Substitutions in a minibinder directed at a bacterial TatD family deoxyribonuclease

The target was a bacterial TatD family deoxyribonuclease with the sequence: MDKYTDEELVGVLETIERQRILTFGVSIDVPSFVRTEKIATRSEFVVPSFGVHPWEAPAYANAIDDLDGCVERSPMIGEIGLDYRFVEDERLYPAQRQVFERLLDLARDQDKIVSVHCTGAERDTADHLARSGIDRGIIHWYSGPLDILGQLIETGLMFSVGVEVLRSDHIRDVARAIPADRLLTETDNPGGLRWLTGETGYPALIGDILDELSDVRGVIRNELLATVRNNMTRLIENDAHLRPWLAKLDA

The starting design was a 69-residue minibinder with the sequence: NLEGMSPKEQYMEYAREQIPYLIKMLEEAEEELKNSDDEEERFELEQIIIIAEFFIAHLMEKLEELENS

Predicted structure:
Amino acid sequence: MDKYTDEELVGVLETIERQRILTFGVSIDVPSFVRTEKIATRSEFVVPSFGVHPWEAPAYANAIDDLDGCVERSPMIGEIGLDYRFVEDERLYPAQRQVFERLLDLARDQDKIVSVHCTGAERDTADHLARSGIDRGIIHWYSGPLDILGQLIETGLMFSVGVEVLRSDHIRDVARAIPADRLLTETDNPGGLRWLTGETGYPALIGDILDELSDVRGVIRNELLATVRNNMTRLIENDAHLRPWLAKLDA
Amino acid sequence: NLEGMSPKEQYMEYAREQIPYLIKMLEEAEEELKNSDDEEERFELEQIIIIAEFFIAHLMEKLEELENS
Repeated sequence: MDKYTDEELVGVLETIERQRILTFGVSIDVPSFVRTEKIATRSEFVVPSFGVHPWEAPAYANAIDDLDGCVERSPMIGEIGLDYRFVEDERLYPAQRQVFERLLDLARDQDKIVSVHCTGAERDTADHLARSGIDRGIIHWYSGPLDILGQLIETGLMFSVGVEVLRSDHIRDVARAIPADRLLTETDNPGGLRWLTGETGYPALIGDILDELSDVRGVIRNELLATVRNNMTRLIENDAHLRPWLAKLDA
Repeated sequence: NLEGMSPKEQYMEYAREQIPYLIKMLEEAEEELKNSDDEEERFELEQIIIIAEFFIAHLMEKLEELENS
């Protein structure tokens, strides 16, 4: 969310307002969250989300208490987690785990949903989630081993499937293995719940992703959309922190 | 030595060490892509390239901000 230029942001916010799409704006650190909070004042449908992405963990591991204020203000927590793929220096992994564990503890204690990143660190991520007691959240674009997927499914979390399903047999296997009641994807359609990050590199291919998921799972597109919508609704419908935004969707 | 540094100093040292590592990862992925016939392998290499480029740009931007603060 906070990585858009001002010109791109105007167009994005106009689309969100026109289509009334509840949109989750995840962040990667404190400055990213502050910017995302400002963006969220410009739309009734943007939910700001505080997180420290594993790439940013070295800035916060020795300043953990600096996170408390942002967490308190944030209606949900994300993006958080572990990345052992693009951070290969194992000396940095304790910092990632310390920040991740702290943010999971705060999310649990405040009853907030989480958005989780686990590239290359799937086993350690599953272990941390199991110990944390977190049962409401989203694993964002899972691409790891199927046996670890089985462990993550036991946590009760939802799984967001993205563009990789179009070109990877492994991701198609992941999408097939996710239980129907845990499946999410990005959507730009009117009335849908929208999931945005500040990540770059892909135009929205939502129609193609939905068609591929339809084929992989053997259901028609409208039934898939209903499933995803029902899953997101169940995730958030009774959330005390998201109630102000849910009220605006009903208005 | 990262221990004994302020959080700002620790992040800057991390970023300076990480950038060359990501550049190597990027260059290796680009070379492997030249010789790959497999559709799934090509997609995975393309993803590595995109993510590595984004991460490099992000770290360079952060270093510039911290050096000017």

The target site had a nonpolar centre formed by Trp55, Phe86 and Val87. Around it lay the target's acidic Asp29, Glu56, Glu88 and Asp89, its basic Arg85 and Arg91, and a largely polar stretch from Glu164 to His170. The binder addressed this surface with two helices. All structures and binding outcomes described here were computer predictions, not measurements. Each mutant was made from, and compared with, the best design up to that point, called the template.

1. Gln10Arg + Ile51Asp lowered predicted affinity. In the binder's first helix, Gln10 had hydrogen-bonded to target Asn62, which the arginine only grazed. In the second helix, Ile51 had rested against target Trp55 and Phe86, whereas the aspartate reached only Phe86. Binder His58 gained a contact with target Ile28. A carboxylate beside aromatic rings is probably costly to desolvate, but the effects of the two substitutions could not be separated.

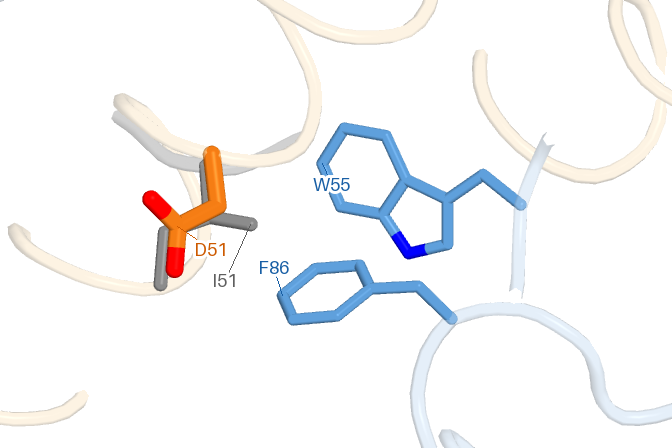
Ile51Asp beside target Trp55 and Phe86, with the old side chain in gray, the new one in orange and target residues in blue. These views use one predicted model apiece and draw its polar contacts as dashes; the description keeps to bonds found in a majority of the models.

2. With Gln47Ile + Ile51Leu, predicted affinity fell sharply. Binder Gln47 had been in marginal contact with target Tyr202, while Ile51 lay on target Trp55 and Phe86. The mutant could not be placed reliably on the target, so there were no new contacts to explain the loss or assign it to either substitution.

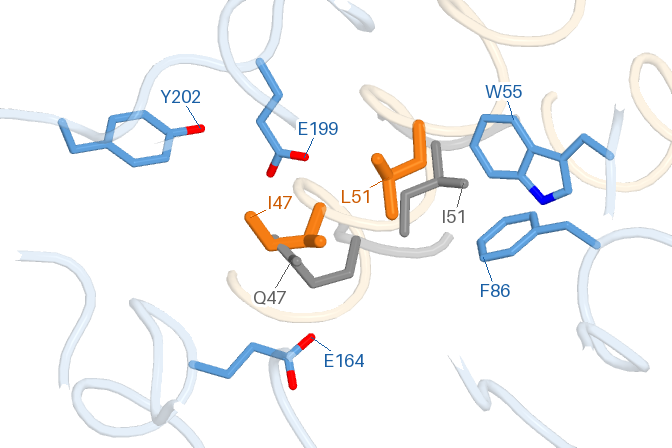
Gln47Ile + Ile51Leu with target Trp55, Phe86, Glu164, Glu199 and Tyr202.

3. Glu17Arg raised predicted affinity, and this mutant became the template. The glutamate, in the binder's first helix, had formed a salt bridge with target Arg91 while sitting near the like charge of target Asp89. Arginine reversed the arrangement, pairing with Asp89 and lying close to Arg91. Binder His58 also lost its hydrogen bond to target Lys3. Since attraction and repulsion were present in both designs, the gain may have reflected better geometry in the new pair.

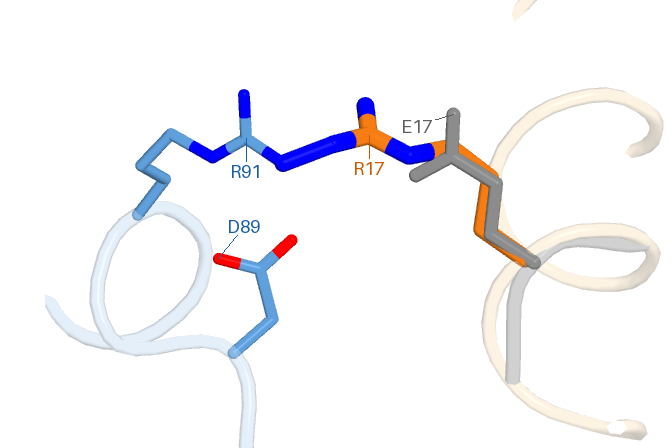
Glu17Arg with target Asp89 and Arg91.

4. Glu40Phe + Phe55Leu produced a large fall in predicted affinity. In the second helix, binder Glu40 had hydrogen-bonded to target Ser168 and to the backbone of Asp169 and His170. Phenylalanine, whose ring cannot form such bonds, merely leaned on Ser168. Leucine at binder position 55 still touched target Trp55 but no longer reached Phe86 or Val87, and the salt bridge from binder Glu46 to target Arg167 disappeared. Both the polar and the nonpolar losses could have contributed.

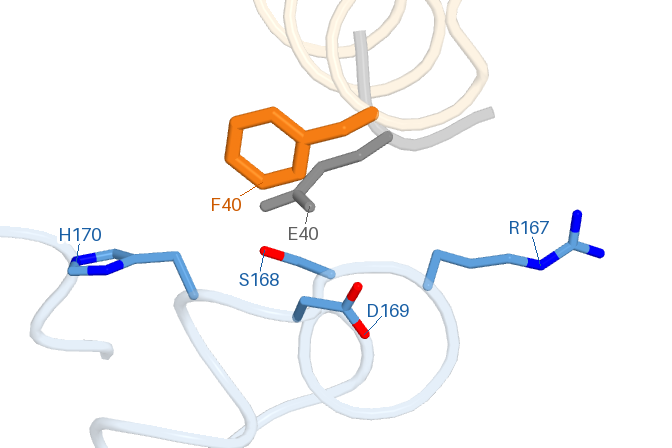
Glu40Phe with target Arg167, Ser168, Asp169 and His170.

5. For Glu39Asn + Phe55Trp, predicted affinity dropped steeply. The neutral asparagine gave up the salt bridge between binder Glu39, in the second helix, and target Arg167. The new tryptophan contacted target Trp55, Phe86 and Val87, just as phenylalanine had. The lost charge pair was the more visible change, although a poorer fit of the larger ring could not be excluded.

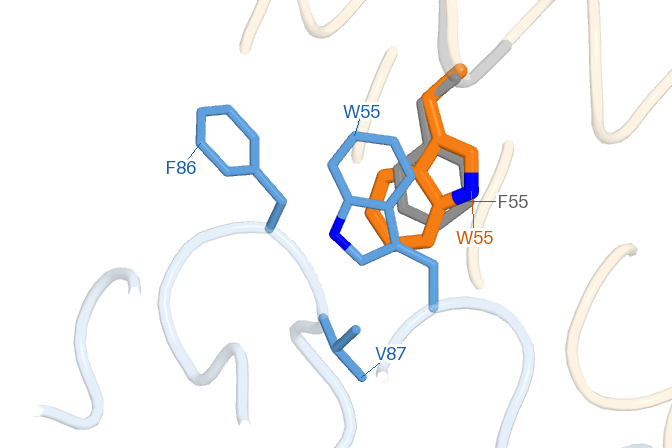
The binder's Phe55Trp with target Trp55, Phe86 and Val87.

6. Leu22Phe + Ala52Glu sent predicted affinity far below that of the template. Binder Leu22, in the first helix, had rested on target Phe86, and Ala52, in the second, had just brushed the same residue. No dependable binding arrangement emerged for the mutant. Extra bulk or a new charge beside that ring might have disturbed the packing, but this remained conjecture.

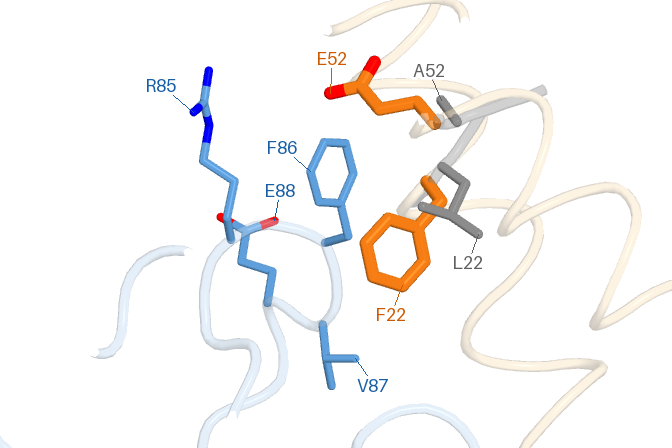
Leu22Phe + Ala52Glu, laid onto the template's pose, with target Arg85, Phe86, Val87 and Glu88.

7. His58Tyr caused predicted affinity to fall. The histidine, in the binder's second helix, had lain against target Glu56 and hydrogen-bonded to it. Tyrosine preserved these interactions while adding a contact with target Ile28 and a hydrogen bond to target Asp29. The contacts therefore did not explain the result, a reminder that added interactions need not improve a design.

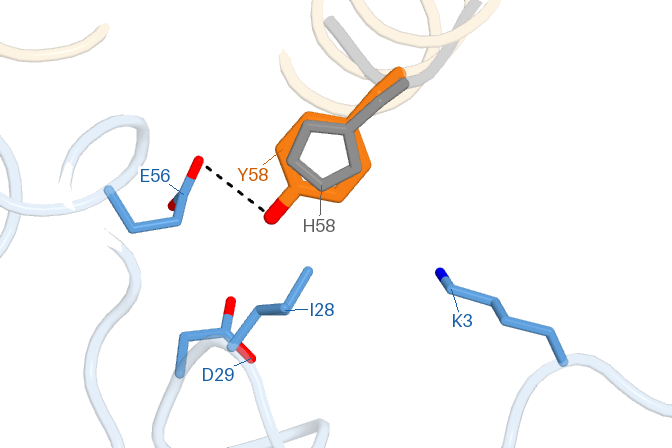
His58Tyr with target Lys3, Ile28, Asp29 and Glu56.

8. Tyr21Phe left predicted affinity about the same, and the template was retained. Removing the hydroxyl from this first-helix residue eliminated a hydrogen bond to the backbone of target Arg85, while the ring stayed against target Glu88. That bond apparently contributed little here, perhaps because water could satisfy the backbone about as well.

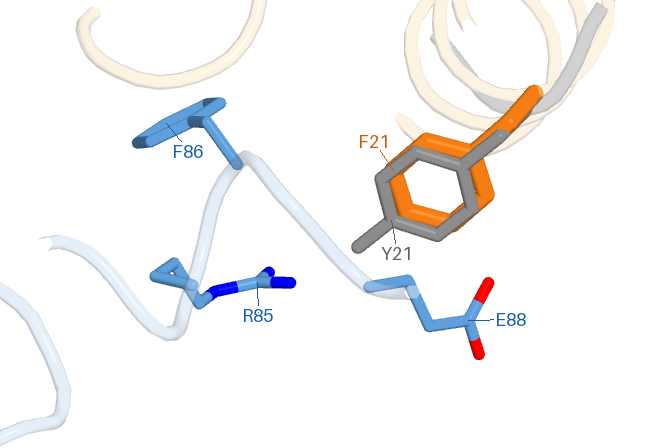
Tyr21Phe with target Arg85, Phe86 and Glu88.

9. After Asn1Ser, predicted affinity held roughly steady, and the substitution was not carried forward. Neither residue, at the tip of the binder's N-terminal loop, made a persistent contact with the target. Exchanging one small polar side chain for another there would be expected to matter little.

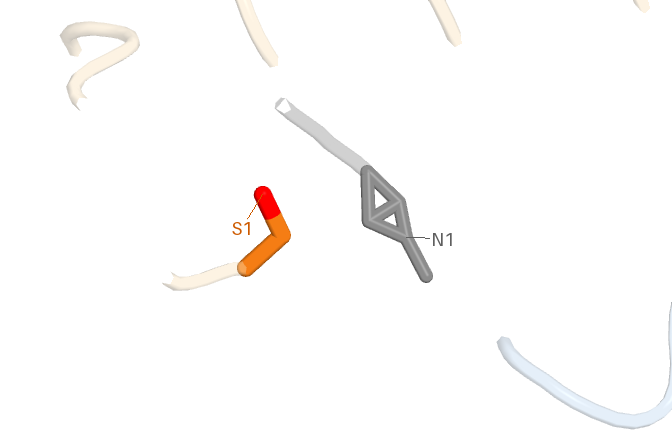
Asn1Ser, with the old binder laid onto the new pose and no target residue near enough to be drawn.

10. Ile51Leu + Phe55Trp reduced predicted affinity greatly. Leucine at binder position 51 kept the contact with target Phe86 but lost target Trp55. The introduced tryptophan met target Trp55 and Glu56, leaving Phe86 and Val87, which phenylalanine had covered. Both substitutions preserved hydrophobic character, suggesting that this patch was also sensitive to shape. Each had appeared in an earlier unfavorable pair, but neither was tested alone.

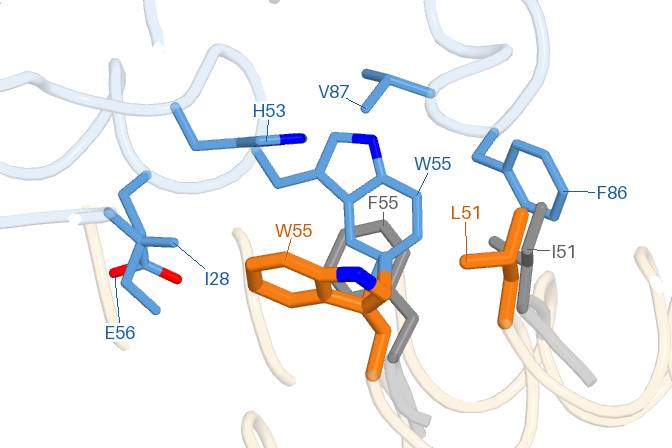
The binder's Ile51Leu + Phe55Trp with target Ile28, His53, Trp55, Glu56, Phe86 and Val87.

11. With Tyr14Ile + Glu46Gln, predicted affinity declined. Binder Tyr14, in the first helix, had hydrogen-bonded to the backbone of target Trp55 and touched Pro58 and Leu92; the shorter isoleucine retained only Leu92. Glutamine at binder position 46 abolished the salt bridge to target Arg167. Binder Gln18 gained contact with target Leu92, but binder Gln10, Arg17 and Gln18 lost their polar links to target Asn62, Asp89 and Phe86, respectively. The first helix may have shifted, although neither substitution could be singled out.

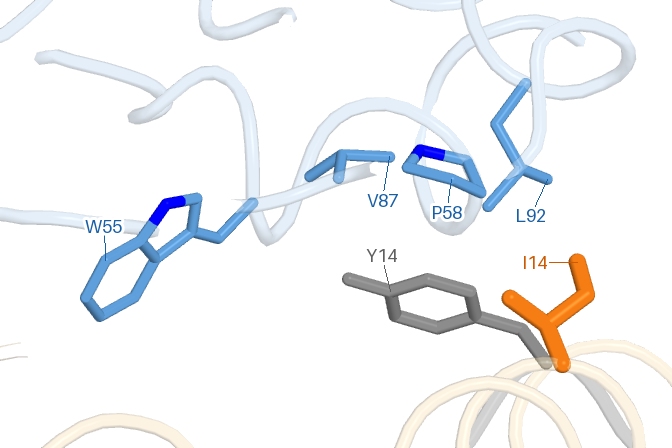
Tyr14Ile with target Trp55, Pro58, Val87 and Leu92.

12. Gln18Asn + Tyr21His made no appreciable difference to predicted affinity and was not adopted. In the first helix, asparagine kept the hydrogen bond to the backbone of target Phe86 and also bonded to that of Glu88. Histidine stayed against target Glu88 but lacked the tyrosine's bond to the Arg85 backbone. Elsewhere, binder Tyr14 gained contact with target Val87, and binder Glu39 lost its salt bridge to target Arg167. These changes may have cancelled, or each may have been minor.

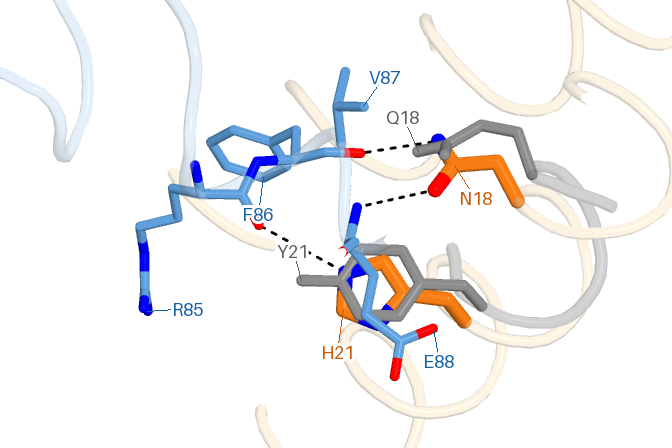
Gln18Asn + Tyr21His with target Arg85, Phe86, Val87 and Glu88.

13. Tyr11Leu + Leu22Phe brought a steep fall in predicted affinity. Binder Tyr11, in the first helix, had lain against target Glu56 and Ala59 and given Glu56 a hydrogen bond, which a leucine side chain cannot supply. Binder Leu22 had touched target Phe86. The mutant's placement was too uncertain for new contacts to be read. Both mutants carrying Leu22Phe behaved this way, casting suspicion on that substitution without isolating it.

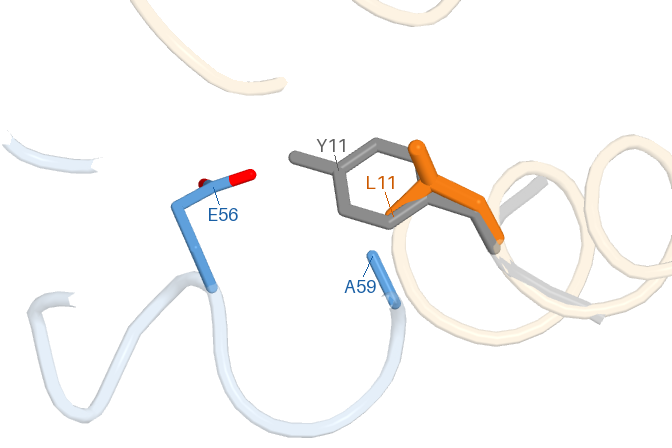
Tyr11Leu, laid onto the template's pose, with target Glu56 and Ala59.

14. Phe55Arg lowered predicted affinity sharply. The binder's phenylalanine had spanned target Trp55, Phe86 and Val87. Arginine remained against Trp55 and hydrogen-bonded to the Phe86 backbone, but gave up the nonpolar contacts with Phe86 and Val87. This single substitution suggested that a hydrogen bond could not repay the cost of losing that packing and bringing a charge into a hydrophobic patch.

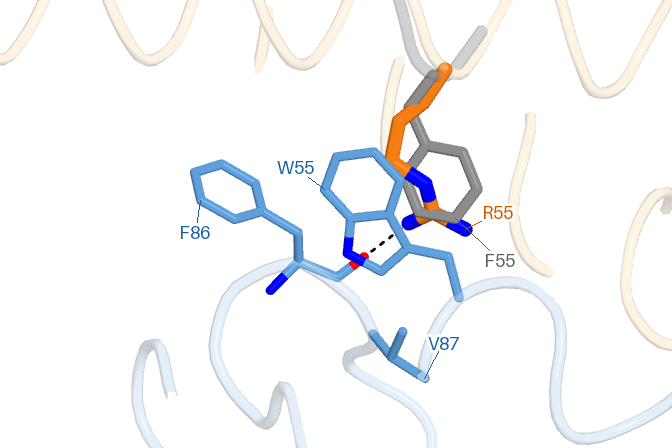
The binder's Phe55Arg with target Trp55, Phe86 and Val87.

15. For Leu2Tyr + Gln18Asn, predicted affinity rose, and both substitutions joined Glu17Arg in the template. Leu2, in the binder's N-terminal loop, had made no lasting target contact, whereas tyrosine hydrogen-bonded to target Asp89 and lay against Asp89, Arg91 and Leu92. Binder Asn18 again bonded to the backbone of target Phe86 and Glu88. Binder Tyr14 gained contact with target Val87, and Gln10 moved its hydrogen bond from target Asn62 to the Pro58 backbone. The newly engaged loop was a plausible source of the gain, but neither substitution was tested alone.

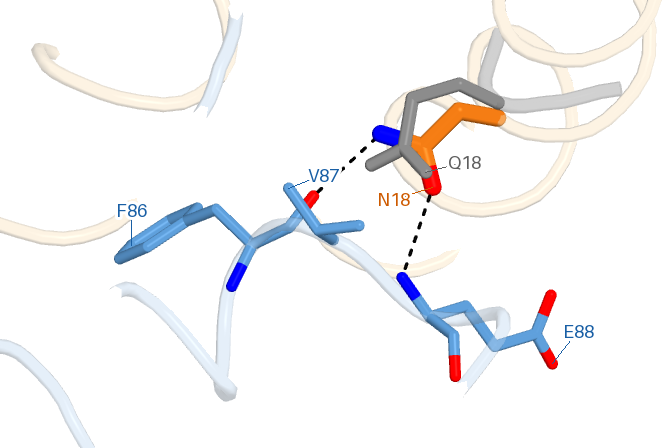
Gln18Asn with target Phe86, Val87 and Glu88.

16. Phe55Arg, made on the new template, led to a large fall in predicted affinity. As in mutant 14, arginine kept target Trp55 but exchanged packing against Phe86 and Val87 for a bond to the Phe86 backbone. Binder Gln10 regained its bond to target Asn62, binder Phe54 touched target Lys3, and binder His58 lost its packing against target Glu56. The added contacts elsewhere in this template evidently did not make the phenylalanine dispensable.

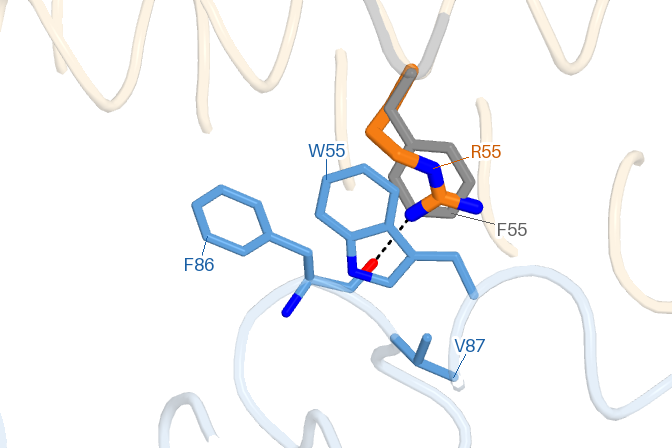
The binder's Phe55Arg beside target Trp55, Phe86 and Val87.

17. With Tyr21Phe + His58Tyr, predicted affinity fell far below the template's. Binder Phe21 stayed against target Phe86 and Glu88 but lost the bond to the Arg85 backbone. Binder Tyr58 kept the interactions with target Glu56 and reached Ile28, this time without bonding to Asp29. Binder Tyr2 lost contact with target Arg91, Gln10 switched from target Pro58 back to Asn62, and Phe54 touched target Met1. The fall exceeded what mutants 7 and 8 had suggested, so the substitutions may have interacted, or acted differently on this template.

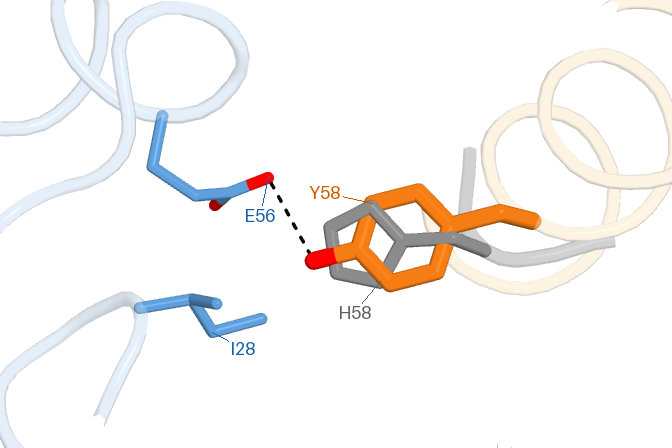
His58Tyr with target Ile28 and Glu56.

The best design overall was mutant 15, which carried Leu2Tyr + Glu17Arg + Gln18Asn. Its predicted affinity was far above that of the starting design, and its interface was modelled with confidence. Its sequence was: NYEGMSPKEQYMEYARRNIPYLIKMLEEAEEELKNSDDEEERFELEQIIIIAEFFIAHLMEKLEELENS

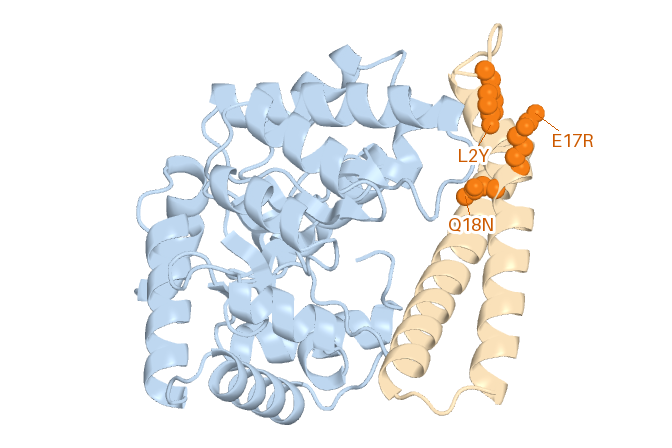
The whole final complex, with the target in pale blue, the binder in pale orange and the side chains that differ from the starting design as orange spheres.

Taken together, the predictions favored a closely fitted nonpolar surface over target Trp55, Phe86 and Val87. The clearest requirement was at binder position 55, where phenylalanine was strongly preferred to arginine and where leucine and tryptophan appeared only in much poorer double mutants. Paired substitutions also supported, less directly, keeping binder Ile51 and Leu22 against this patch, a small residue at position 52, and tyrosines at 11 and 14 that both pack and hydrogen-bond.

Around that centre, the predictions favored arginine at binder position 17, paired with target Asp89, and the combination of Tyr2 against target Asp89, Arg91 and Leu92 with the short amide of Asn18 on the target backbone. The best design also kept acidic side chains at binder positions 39 and 46 for target Arg167, and at 40 for target Ser168. Histidine was preferred to tyrosine at binder position 58, facing target Glu56. Binder position 1 tolerated serine, and position 21 accepted other rings, at least on the earlier template. The changes to avoid, by these predictions, were charge or altered shape over the nonpolar centre and, more tentatively, removal of the acidic contacts at its edge.